User: I have two sequences, a target and a nanobody meant to bind it, and I want to learn what makes one design better than another.
The target, a ketosteroid isomerase-like protein from Pseudomonadota: MSINRDTVASFYAALAAGDAGAALGTMAEDINWVGMDGWPYRATGRGPEAVAEGILAPMMADWEHLTVTPASILDAGDVVVATGRYGGVHRSTGKTLDVAFAHLWEVNDGKLAGFRQFTDTLLVDRAMR
The starting nanobody: EVQLQESGGGLVQAGGSLRLSCAASGSNFSSLWMGWYRQAPGKQREVVAVITSSGGASYVDSVKGRFTISRDNAKNTVYLQMNSLKPEDTAVYYCNVIKLFSIEEGEWGKGTLVTVSS

Predicted structure:
Amino acid sequence: MSINRDTVASFYAALAAGDAGAALGTMAEDINWVGMDGWPYRATGRGPEAVAEGILAPMMADWEHLTVTPASILDAGDVVVATGRYGGVHRSTGKTLDVAFAHLWEVNDGKLAGFRQFTDTLLVDRAMR
Amino acid sequence: EVQLQESGGGLVQAGGSLRLSCAASGSNFSSLWMGWYRQAPGKQREVVAVITSSGGASYVDSVKGRFTISRDNAKNTVYLQMNSLKPEDTAVYYCNVIKLFSIEEGEWGKGTLVTVSS
């Protein structure tokens, strides 16, 4: 098992446990978090606090029973690729989200240093309207 | 386990203000994300505001610009300042720990009733 793959897996495990401190603790202080074009949430800078405030907290406010469920986590050398599904219910519309994602992770020195997200933002947008 | 006690509710005229408090007992309050929720008669409990461990706040659309969530880690307390209150804000208000991407519910306190009359 690769150390980089294990680092990425620990992030998803922390999210599933609801442990914000553990999830943010996997990140490098200058993590670069790049969401899919059209994703409604955006960090205003680098670092775990920017991710927490710009992305994770607004998502918790907007969505009920929100889940990020990896199906596969593959060490591809320079990056780790995770694929899986987002699930949840939008609080304002009552509509269900069930979409696939791919996440590309850069891991440096045992910390998450970069994140790039690919997902179906049309389905996300439809659930929000 | 975290024990929660809400206070500060009451009867207020539309346009008025109230400040709710949530006293939390237990370790690691400063590392927890906290939220305010409300439950109106005949409706499901819903989140109103979220505050991160570092103080970053997010709100549902219906309260943006009117409500402010804050925390005092030295007192293990979360606050909800509610301004420009509307009759639609009438509900029992609860605080609880926010668990990221988890469907587990923590224990709920008794809540504090806010009634907004027109």
């Amino acid at each position: 098992m690769s150390i980089n793959r294990d680092t990425v897996a620990s992030f998803y495990a922390a999210l599933a446990a609801g442990d914000a401190g553990a999830a943010l603790g996997t990140m490098a202080e200058d993590i670069n978090w790049v969401g899919m074009d059209g994703w409604p949430y955006r960090a205003t800078g680098r670092g775990p606090e920017a991710v927490a405030e710009g992305i994770l907290a607004p998502m918790m406010a907007d969505w009920e029973h929100l889940t990020v469920t990896p199906a596969s986590i593959l060490d591809a050398g320079d990056v780790v690729v995770a694929t899986g599904r987002y699930g949840g219910v939008h609080r304002s519309t009552g509509k269900t989200l069930d979409v696939a994602f791919a996440h590309l992770w850069e891991v440096n020195d045992g910390k998450l240093a970069g994140f790039r997200q690919f997902t179906d933002t049309l389905l996300v947008d439809r659930a929000m309207r | 386990e975290v024990q929660l006690q809400e206070s500060g509710g009451g009867l207020v005229q539309a346009g008025g203000s109230l400040r709710l408090s949530c006293a939390a007992s237990g370790s690691n309050f400063s590392s927890l994300w906290m939220g305010w929720y409300r439950q109106a008669p005949g409706k499901q409990r819903e989140v109103v505001a979220v505050i991160t461990s570092s103080g970053g706040a997010s709100y549902v659309d219906s309260v943006k610009g009117r409500f402010t969530i804050s925390r005092d880690n030295a007192k293990n307390t979360v606050y909800l300042q509610m301004n420009s209150l509307k009759p639609e804000d009438t509900a029992v208000y609860y605080c609880n720990v926010i668990k990221l991407f988890s469907i587990e519910e923590g224990e709920w306190g008794k809540g504090t009733l806010v009634t907004v009359s027109s």
Where on the target are we looking?

Reply: At a mostly helical surface. One stretch runs from Leu15 to Leu24, and another from Glu49 to Asp62. Beside them lie a loop from Glu64 to Leu66 and the short segment His90 to Ser92. The site mixes oily side chains, such as Leu56, Met59 and Met60, with acidic ones, such as Glu49, Glu53 and Glu64. Residue numbers simply count along each chain as shown, not by an antibody scheme.

Structures and outcomes here are all computed, not measured: the effect of each sequence change is inferred from how a structure prediction model scores the interface. Whether any design really binds is unknown. The starting nanobody has no reliable predicted placement on the target, so its own contacts can't be read.

User: The starting nanobody is the first parent, then. What does p.Leu100Ser/p.Phe101Met do, in the third binding loop, CDR3?

Reply: This double replacement is predicted to be damaging, so the parent stays. Neither the parent nor the new design has a dependable placement, so no contact can be compared. Serine is small and polar where leucine was oily, and methionine lacks phenylalanine's ring. Losing oily or aromatic surface may be the problem, but the two changes can't be separated.

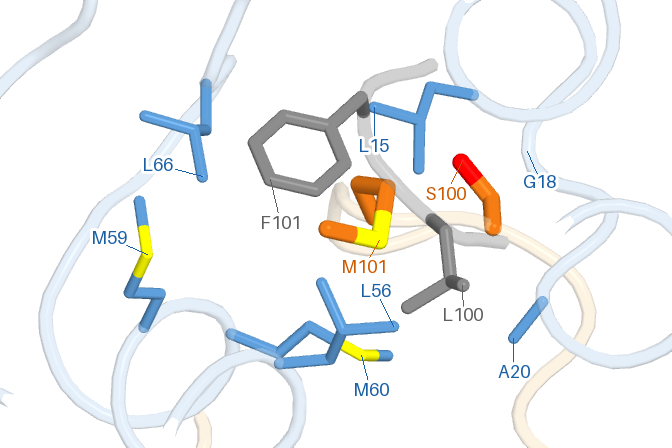
Close-up of p.Leu100Ser and p.Phe101Met, with the old side chains in gray, the new ones in orange, and target residues including Leu15, Leu56, Met59 and Met60 in blue. Dashes in these pictures mark polar contacts in a single prediction; the text counts only contacts that most of the models share.

User: And p.Gly56Leu, in CDR2, the second binding loop?

Reply: p.Gly56Leu is predicted to impair binding, and the parent is kept. Again there is no trustworthy placement before or after. Glycine has no side chain, so leucine adds bulk where there was none, and that may be what the loop tolerates poorly. This replacement was made alone, so the predicted loss belongs to it.

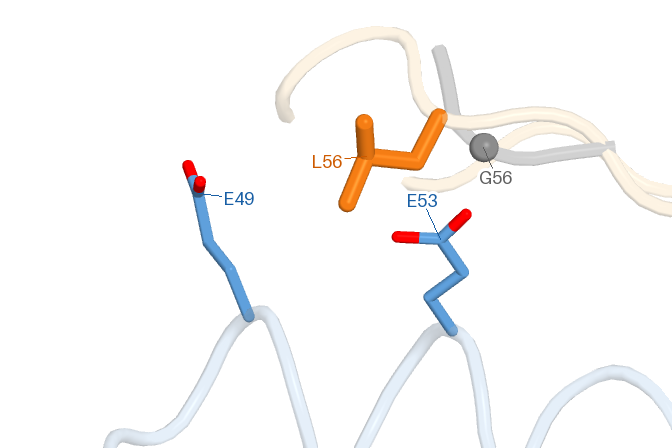
Close-up of p.Gly56Leu near target residues Glu49 and Glu53.

User: Back to CDR3: how does p.Ile98Thr/p.Phe101Val fare?

Reply: Binding is predicted to be impaired by this pair, and the parent is unchanged. Threonine is more polar than isoleucine, and valine is much smaller than phenylalanine and has no ring. A smaller oily surface is a plausible reason, though the model places neither design firmly enough to show which contacts suffer.

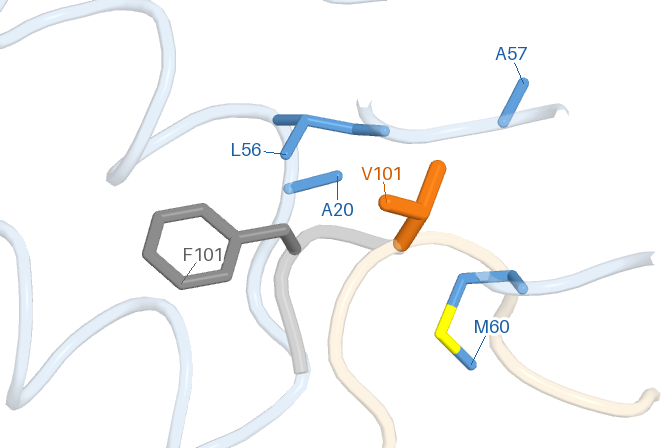
Close-up of p.Phe101Val, with the old binder laid onto the new pose, near target residues Ala20, Leu56, Ala57 and Met60.

User: What about p.Tyr59Arg/p.Leu100Tyr, one replacement in CDR2 and one in CDR3?

Reply: Predicted to be damaging, so this design is not carried forward. Arginine exchanges an aromatic ring for a positive charge, while tyrosine is bulkier and more polar than leucine. With no reliable contacts on either side of the comparison, nothing shows which change matters more, or why.

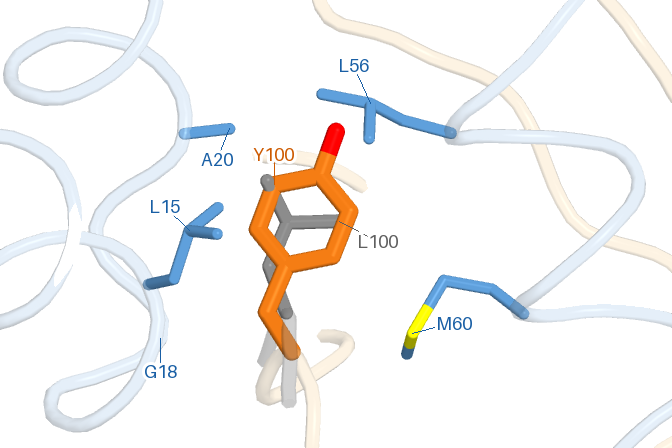
Close-up of p.Leu100Tyr near target residues Leu15, Gly18, Ala20, Leu56 and Met60.

User: Next, p.Ser58Met on its own, in CDR2?

Reply: p.Ser58Met is predicted to impair binding, and the starting nanobody remains the parent. Methionine is long and oily, serine short and polar. The extra size may not fit here, but that is an inference from chemistry alone, since the predicted placement is still unreliable.

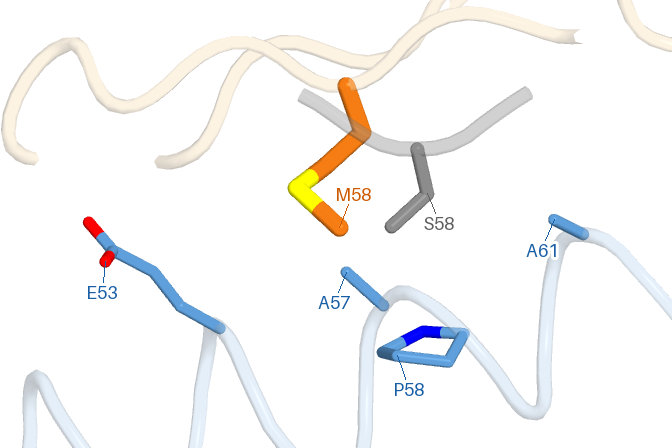
Close-up of p.Ser58Met near target residues Glu53, Ala57, Pro58 and Ala61.

User: Now three together: p.Thr52Val in CDR2, with p.Ile98Met and p.Glu104Arg in CDR3?

Reply: This design is predicted to be strongly advantageous, and it becomes the new parent, carrying Val52, Met98 and Arg104. It also has a placement whose contacts can be read. The binder's Val52 lightly meets the target's Ala52, Glu53 and Ala57, and Met98 rests against Met60. Arg104 makes no lasting contact. Two oily side chains against a partly oily surface make sense, but the three replacements arrived together, so none can take the credit yet.

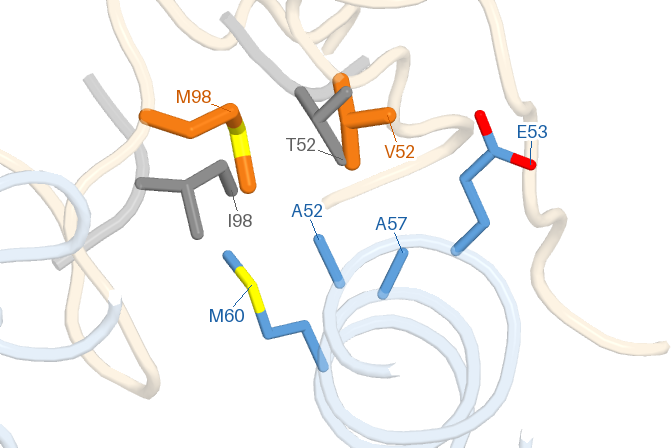
Close-up of p.Thr52Val and p.Ile98Met near target residues Ala52, Glu53, Ala57 and Met60.

User: From that parent, what does p.Ser54His/p.Phe101Tyr do?

Reply: It is predicted to be severely damaging, so the parent stands. In the parent, the binder's Ser54 sits against Glu49 and hydrogen-bonds to Glu53, while Phe101 nestles among Met59, Met60 and Leu66. With His54 and Tyr101 the reliable placement is gone. Tyrosine adds a polar hydroxyl to a ring in oily surroundings, which may contribute, but histidine's larger side chain could matter just as much.

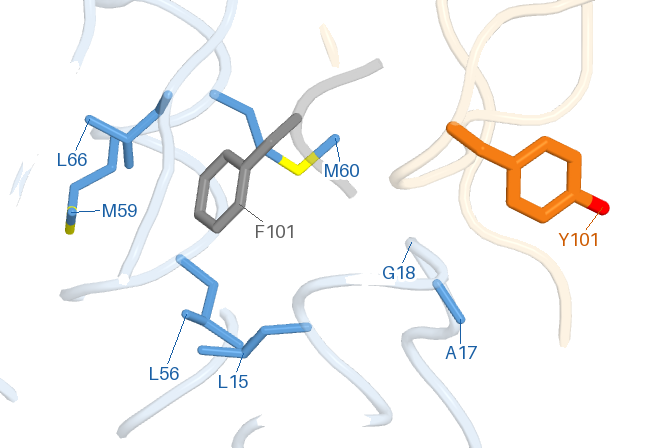
Close-up of p.Phe101Tyr, with the variant laid onto the earlier design's pose, near target residues Leu56, Met59, Met60 and Leu66.

User: And p.Ser54Ile/p.Tyr59Gly, both in CDR2?

Reply: A large loss of binding is predicted, and the parent is kept. Ser54 starts with its contact to Glu49 and its hydrogen bond to Glu53, and Tyr59 only grazes Ala61. Neither new residue has a dependable contact. Isoleucine's side chain can't hydrogen-bond to an acidic partner, a likely part of the loss, though removing the tyrosine ring may add to it.

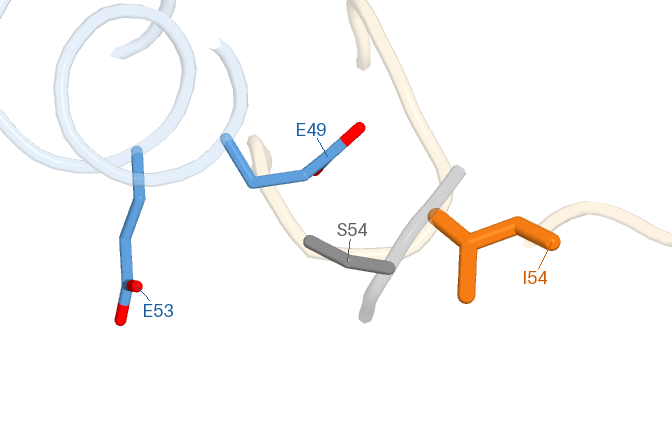
Close-up of p.Ser54Ile near target residues Glu49 and Glu53.

User: What if only position 52 changes, with p.Val52Thr?

Reply: p.Val52Thr is predicted to be severely damaging, and Val52 stays in the parent. Valine's light contacts with Ala52, Glu53 and Ala57 vanish along with the reliable placement. The two side chains are close in size, but threonine carries a polar hydroxyl, so valine's oily character is the likely difference. Because nothing else changes, this design isolates the value of Val52 in this parent.

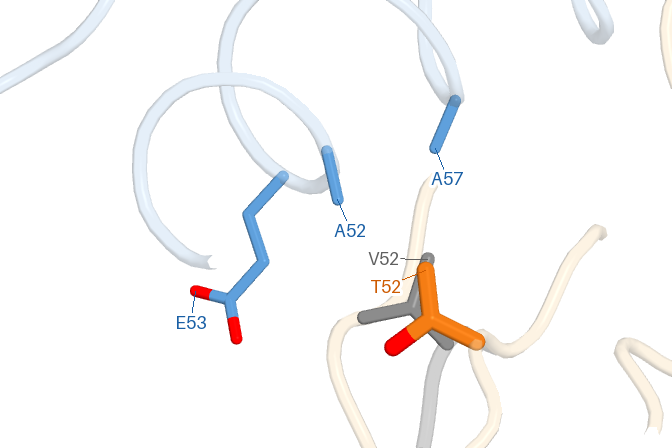
Close-up of p.Val52Thr near target residues Ala52, Glu53 and Ala57.

User: How about p.Gly56Ala in CDR2 with p.Lys99Arg in CDR3?

Reply: Both look conservative, yet the design is predicted to impair binding greatly, and it is set aside. In the parent, Gly56 brushes Glu53 and Lys99 lies against Gly18; in the new design neither contact can be relied on. Arginine keeps lysine's positive charge, so charge doesn't explain the result. Added bulk at either position might, but the pair leaves that open.

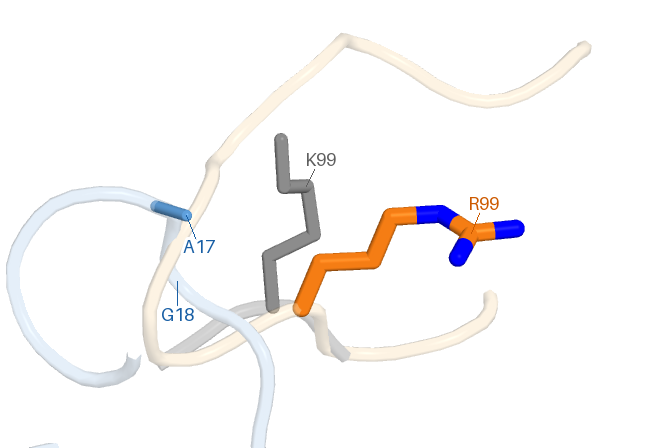
Close-up of p.Lys99Arg, with the variant laid onto the earlier design's pose, near target residues Ala17 and Gly18.

User: And p.Leu100Gly/p.Phe101Asn?

Reply: This pair is predicted to be highly damaging, so the parent holds. The binder's Leu100 rests on Gly18, Asp19, Ala20 and Met60, and its backbone hydrogen-bonds to the backbone of Gly18. Phe101 lies against Met59, Met60 and Leu66. Glycine and asparagine remove both oily side chains, a likely reason the modelled interface no longer holds together, though the shares of the two can't be told apart.

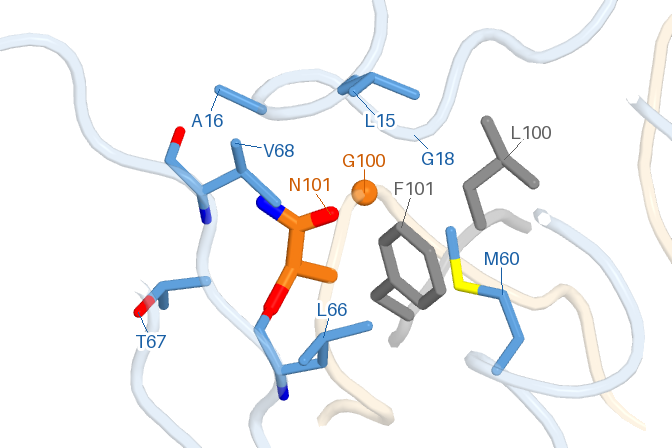
Close-up of p.Leu100Gly and p.Phe101Asn near target residues Leu15, Gly18, Met60 and Leu66.

User: What does p.Met98Ile do by itself?

Reply: In this parent, p.Met98Ile is predicted to be severely damaging, and Met98 is retained. Isoleucine still touches Met60, just as methionine does. Elsewhere, the binder's Trp33 moves from Met60 to Ala57, and Asp61 loses a hydrogen bond to Ser92 but is no longer close to the like-charged Asp62. Val50 gains contact with Ala61, and Phe101 with Leu15. These mixed shifts don't explain so large a predicted loss.

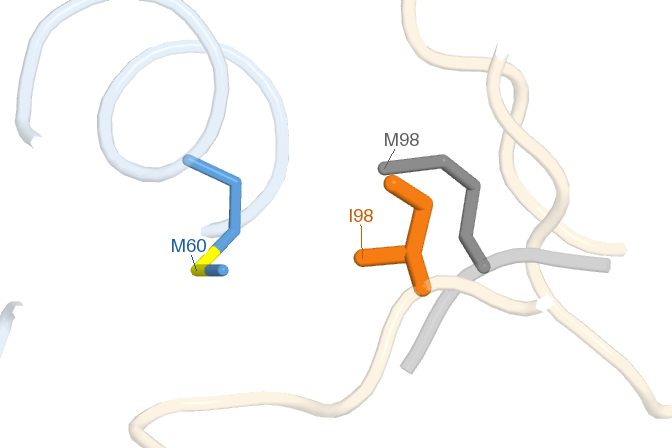
Close-up of p.Met98Ile near target residue Met60.

User: Then p.Ser58Asn/p.Tyr59Lys, side by side in CDR2?

Reply: Strongly damaging, by prediction, and neither replacement is kept. Ser58 sits against Ala57 in the parent, and Tyr59 slightly touches Ala61. Both contacts become unreadable. Asparagine is larger than serine, and lysine trades a ring for a flexible charged chain. Either could disturb this close-fitting part of the loop, but the design can't say which does.

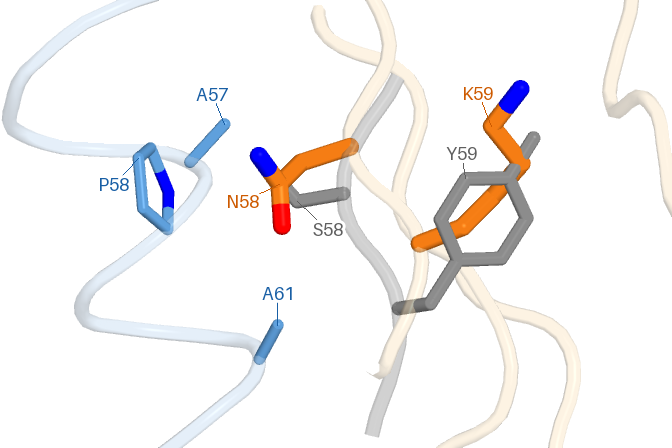
Close-up of p.Ser58Asn and p.Tyr59Lys near target residues Ala57, Pro58 and Ala61.

User: In CDR3, what about p.Ser102His/p.Arg104Glu?

Reply: This design is predicted to improve binding and becomes the parent, now with His102 and Glu104. Ser102 had no lasting contact. The side chain of His102 hydrogen-bonds to the target's backbone at Ala16 and Gly18, and it rests on Ala17 and Gly18. Position 104 has no lasting contact before or after. Leu100 also gains contact with Leu15 and Leu56. Histidine's longer, polar side chain is a plausible source of the gain, but the pairing leaves its share unproven.

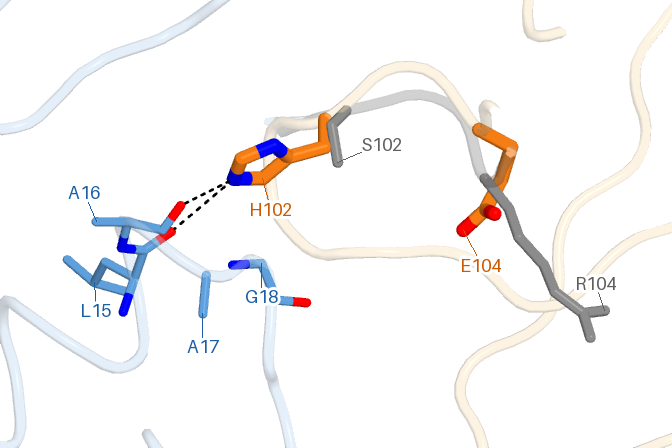
Close-up of p.Ser102His and p.Arg104Glu near target residues Leu15, Ala16, Ala17 and Gly18.

User: From this parent, what does p.Ser58Asn/p.His102Ser/p.Ile103Asp do?

Reply: It is predicted to be severely damaging, so the parent remains. Asn58 keeps the contact with Ala57 and adds Pro58. Ser102 loses everything His102 had, including the hydrogen bonds. Asp103, where isoleucine had no lasting contact, forms a salt bridge with Arg91 but sits near the like-charged Glu64. Phe101 gains Leu15, while Asp61 loses its hydrogen bond to Ser92. Losing the histidine's bonds probably contributes, but three simultaneous changes prevent a firm assignment.

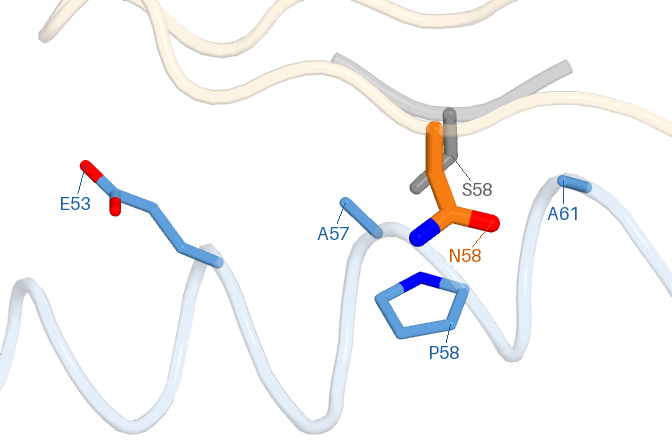
Close-up of p.Ser58Asn near target residues Glu53, Ala57, Pro58 and Ala61.

User: And p.Ser54Val/p.Lys99Gly?

Reply: A large loss is predicted here too, and the parent is unchanged. Ser54 had been touching Glu49 and hydrogen-bonding to Glu53, with Lys99 against Gly18. Neither contact survives in a form that can be trusted. Valine's side chain can't make a hydrogen bond, which may account for part of the effect; the loss of lysine's whole side chain may be another part.

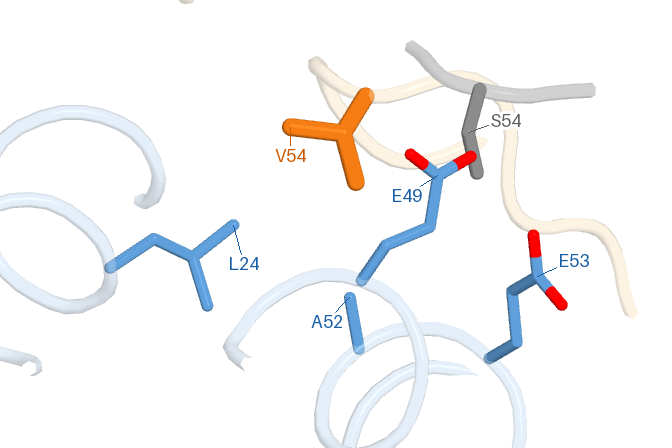
Close-up of p.Ser54Val near target residues Leu24, Glu49, Ala52 and Glu53.

User: What happens with p.Val50Ala/p.Ser58Thr/p.Ile103Gln?

Reply: The triple replacement is predicted to be severely damaging and goes no further. In the parent, Val50 rests on Met60 and Ser58 on Ala57, while Ile103 has no lasting contact. The new design has no dependable placement. Alanine offers less oily surface than valine, a possible cause, but threonine's extra size or glutamine's polarity could also be involved.

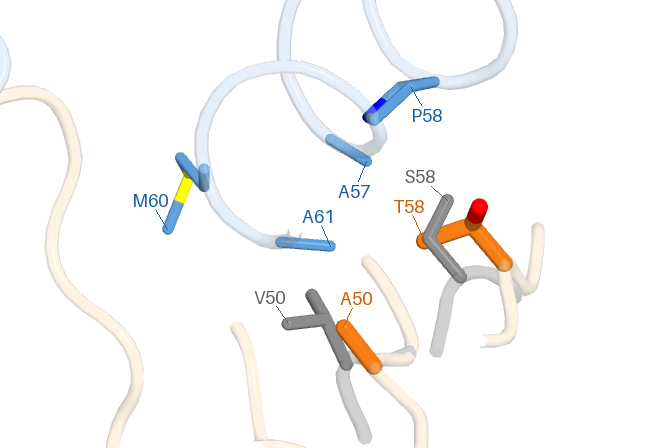
Close-up of p.Val50Ala and p.Ser58Thr near target residues Ala57, Pro58, Met60 and Ala61.

User: And p.Met98Ile in the current parent, which has His102 and Glu104?

Reply: Here p.Met98Ile is predicted to be advantageous, and Ile98 enters the parent. The contact with Met60 is again preserved. Val50 now reaches Ala57 and Ser58 reaches Pro58, while Glu104 comes near the like-charged Glu64. The same replacement was predicted to be severely damaging when the binder had Ser102 and Arg104, so its effect depends on its surroundings. The contacts don't show why it reverses.

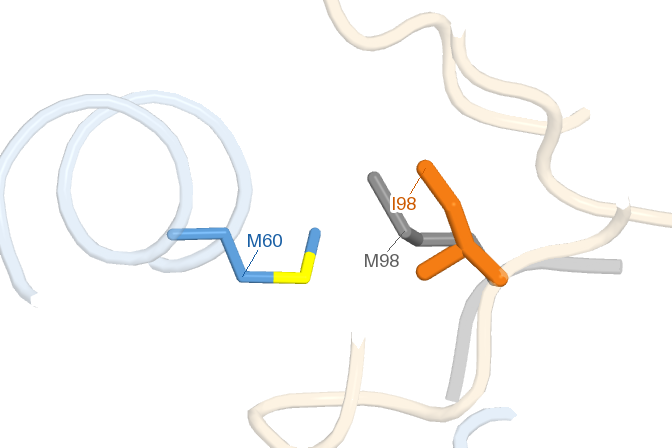
Close-up of p.Met98Ile near target residue Met60.

User: Which design is the overall best, and how does it differ from the start?

Reply: The best is this latest parent, predicted to be far better than the starting nanobody and with a confidently modelled interface. Positions 98 and 104 have returned to their original isoleucine and glutamate, so only p.Thr52Val and p.Ser102His remain as differences.
The final sequence: EVQLQESGGGLVQAGGSLRLSCAASGSNFSSLWMGWYRQAPGKQREVVAVIVSSGGASYVDSVKGRFTISRDNAKNTVYLQMNSLKPEDTAVYYCNVIKLFHIEEGEWGKGTLVTVSS

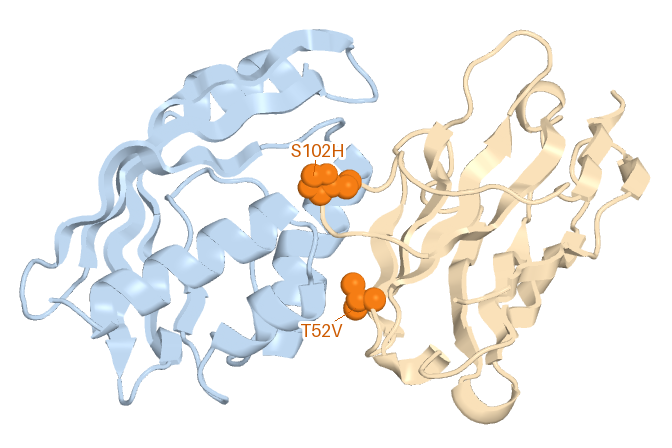
The whole final complex, with the target in pale blue, the binder in pale orange, and the side chains that differ from the start, Val52 and His102, as orange spheres.

User: So what does this target want from a binder?

Reply: The predictions favor an oily core with a few well-placed polar contacts around it. In the final model, the binder's Leu100 and Phe101 carry much of that core, reaching Leu15, Leu56 and Met60 between them. Every tested substitute at either position was predicted to be worse, though always alongside another change. Keeping a mid-sized oily residue at 100 and phenylalanine at 101 is the favored choice. Trp33, never varied, also lies against Leu56 and Met60.

In CDR2, small side chains are favored. Position 52 wants valine, with threonine isolated as a poor substitute. Position 54 is best left as serine, which touches Glu49 and hydrogen-bonds to Glu53; histidine, isoleucine and valine all accompanied large predicted losses, but never alone. Bulk is best avoided at 56 and 58: leucine at 56 and methionine at 58 were each predicted to be damaging by themselves. Tyr59 and Lys99 are also safer kept, although their replacements were never isolated.

At 102, histidine is favored for its hydrogen bonding to the target's backbone, with its separate contribution still uncertain. Position 98 wants an oily residue against Met60, but the choice between isoleucine and methionine depends on the rest of the binder. Near Glu64 and Arg91, charge needs care: the final Glu104 forms a salt bridge with Arg91 while sitting close to the like-charged Glu64. What the predictions most clearly advise against is trimming the oily core, crowding CDR2, or assuming that a replacement will behave the same way in every parent.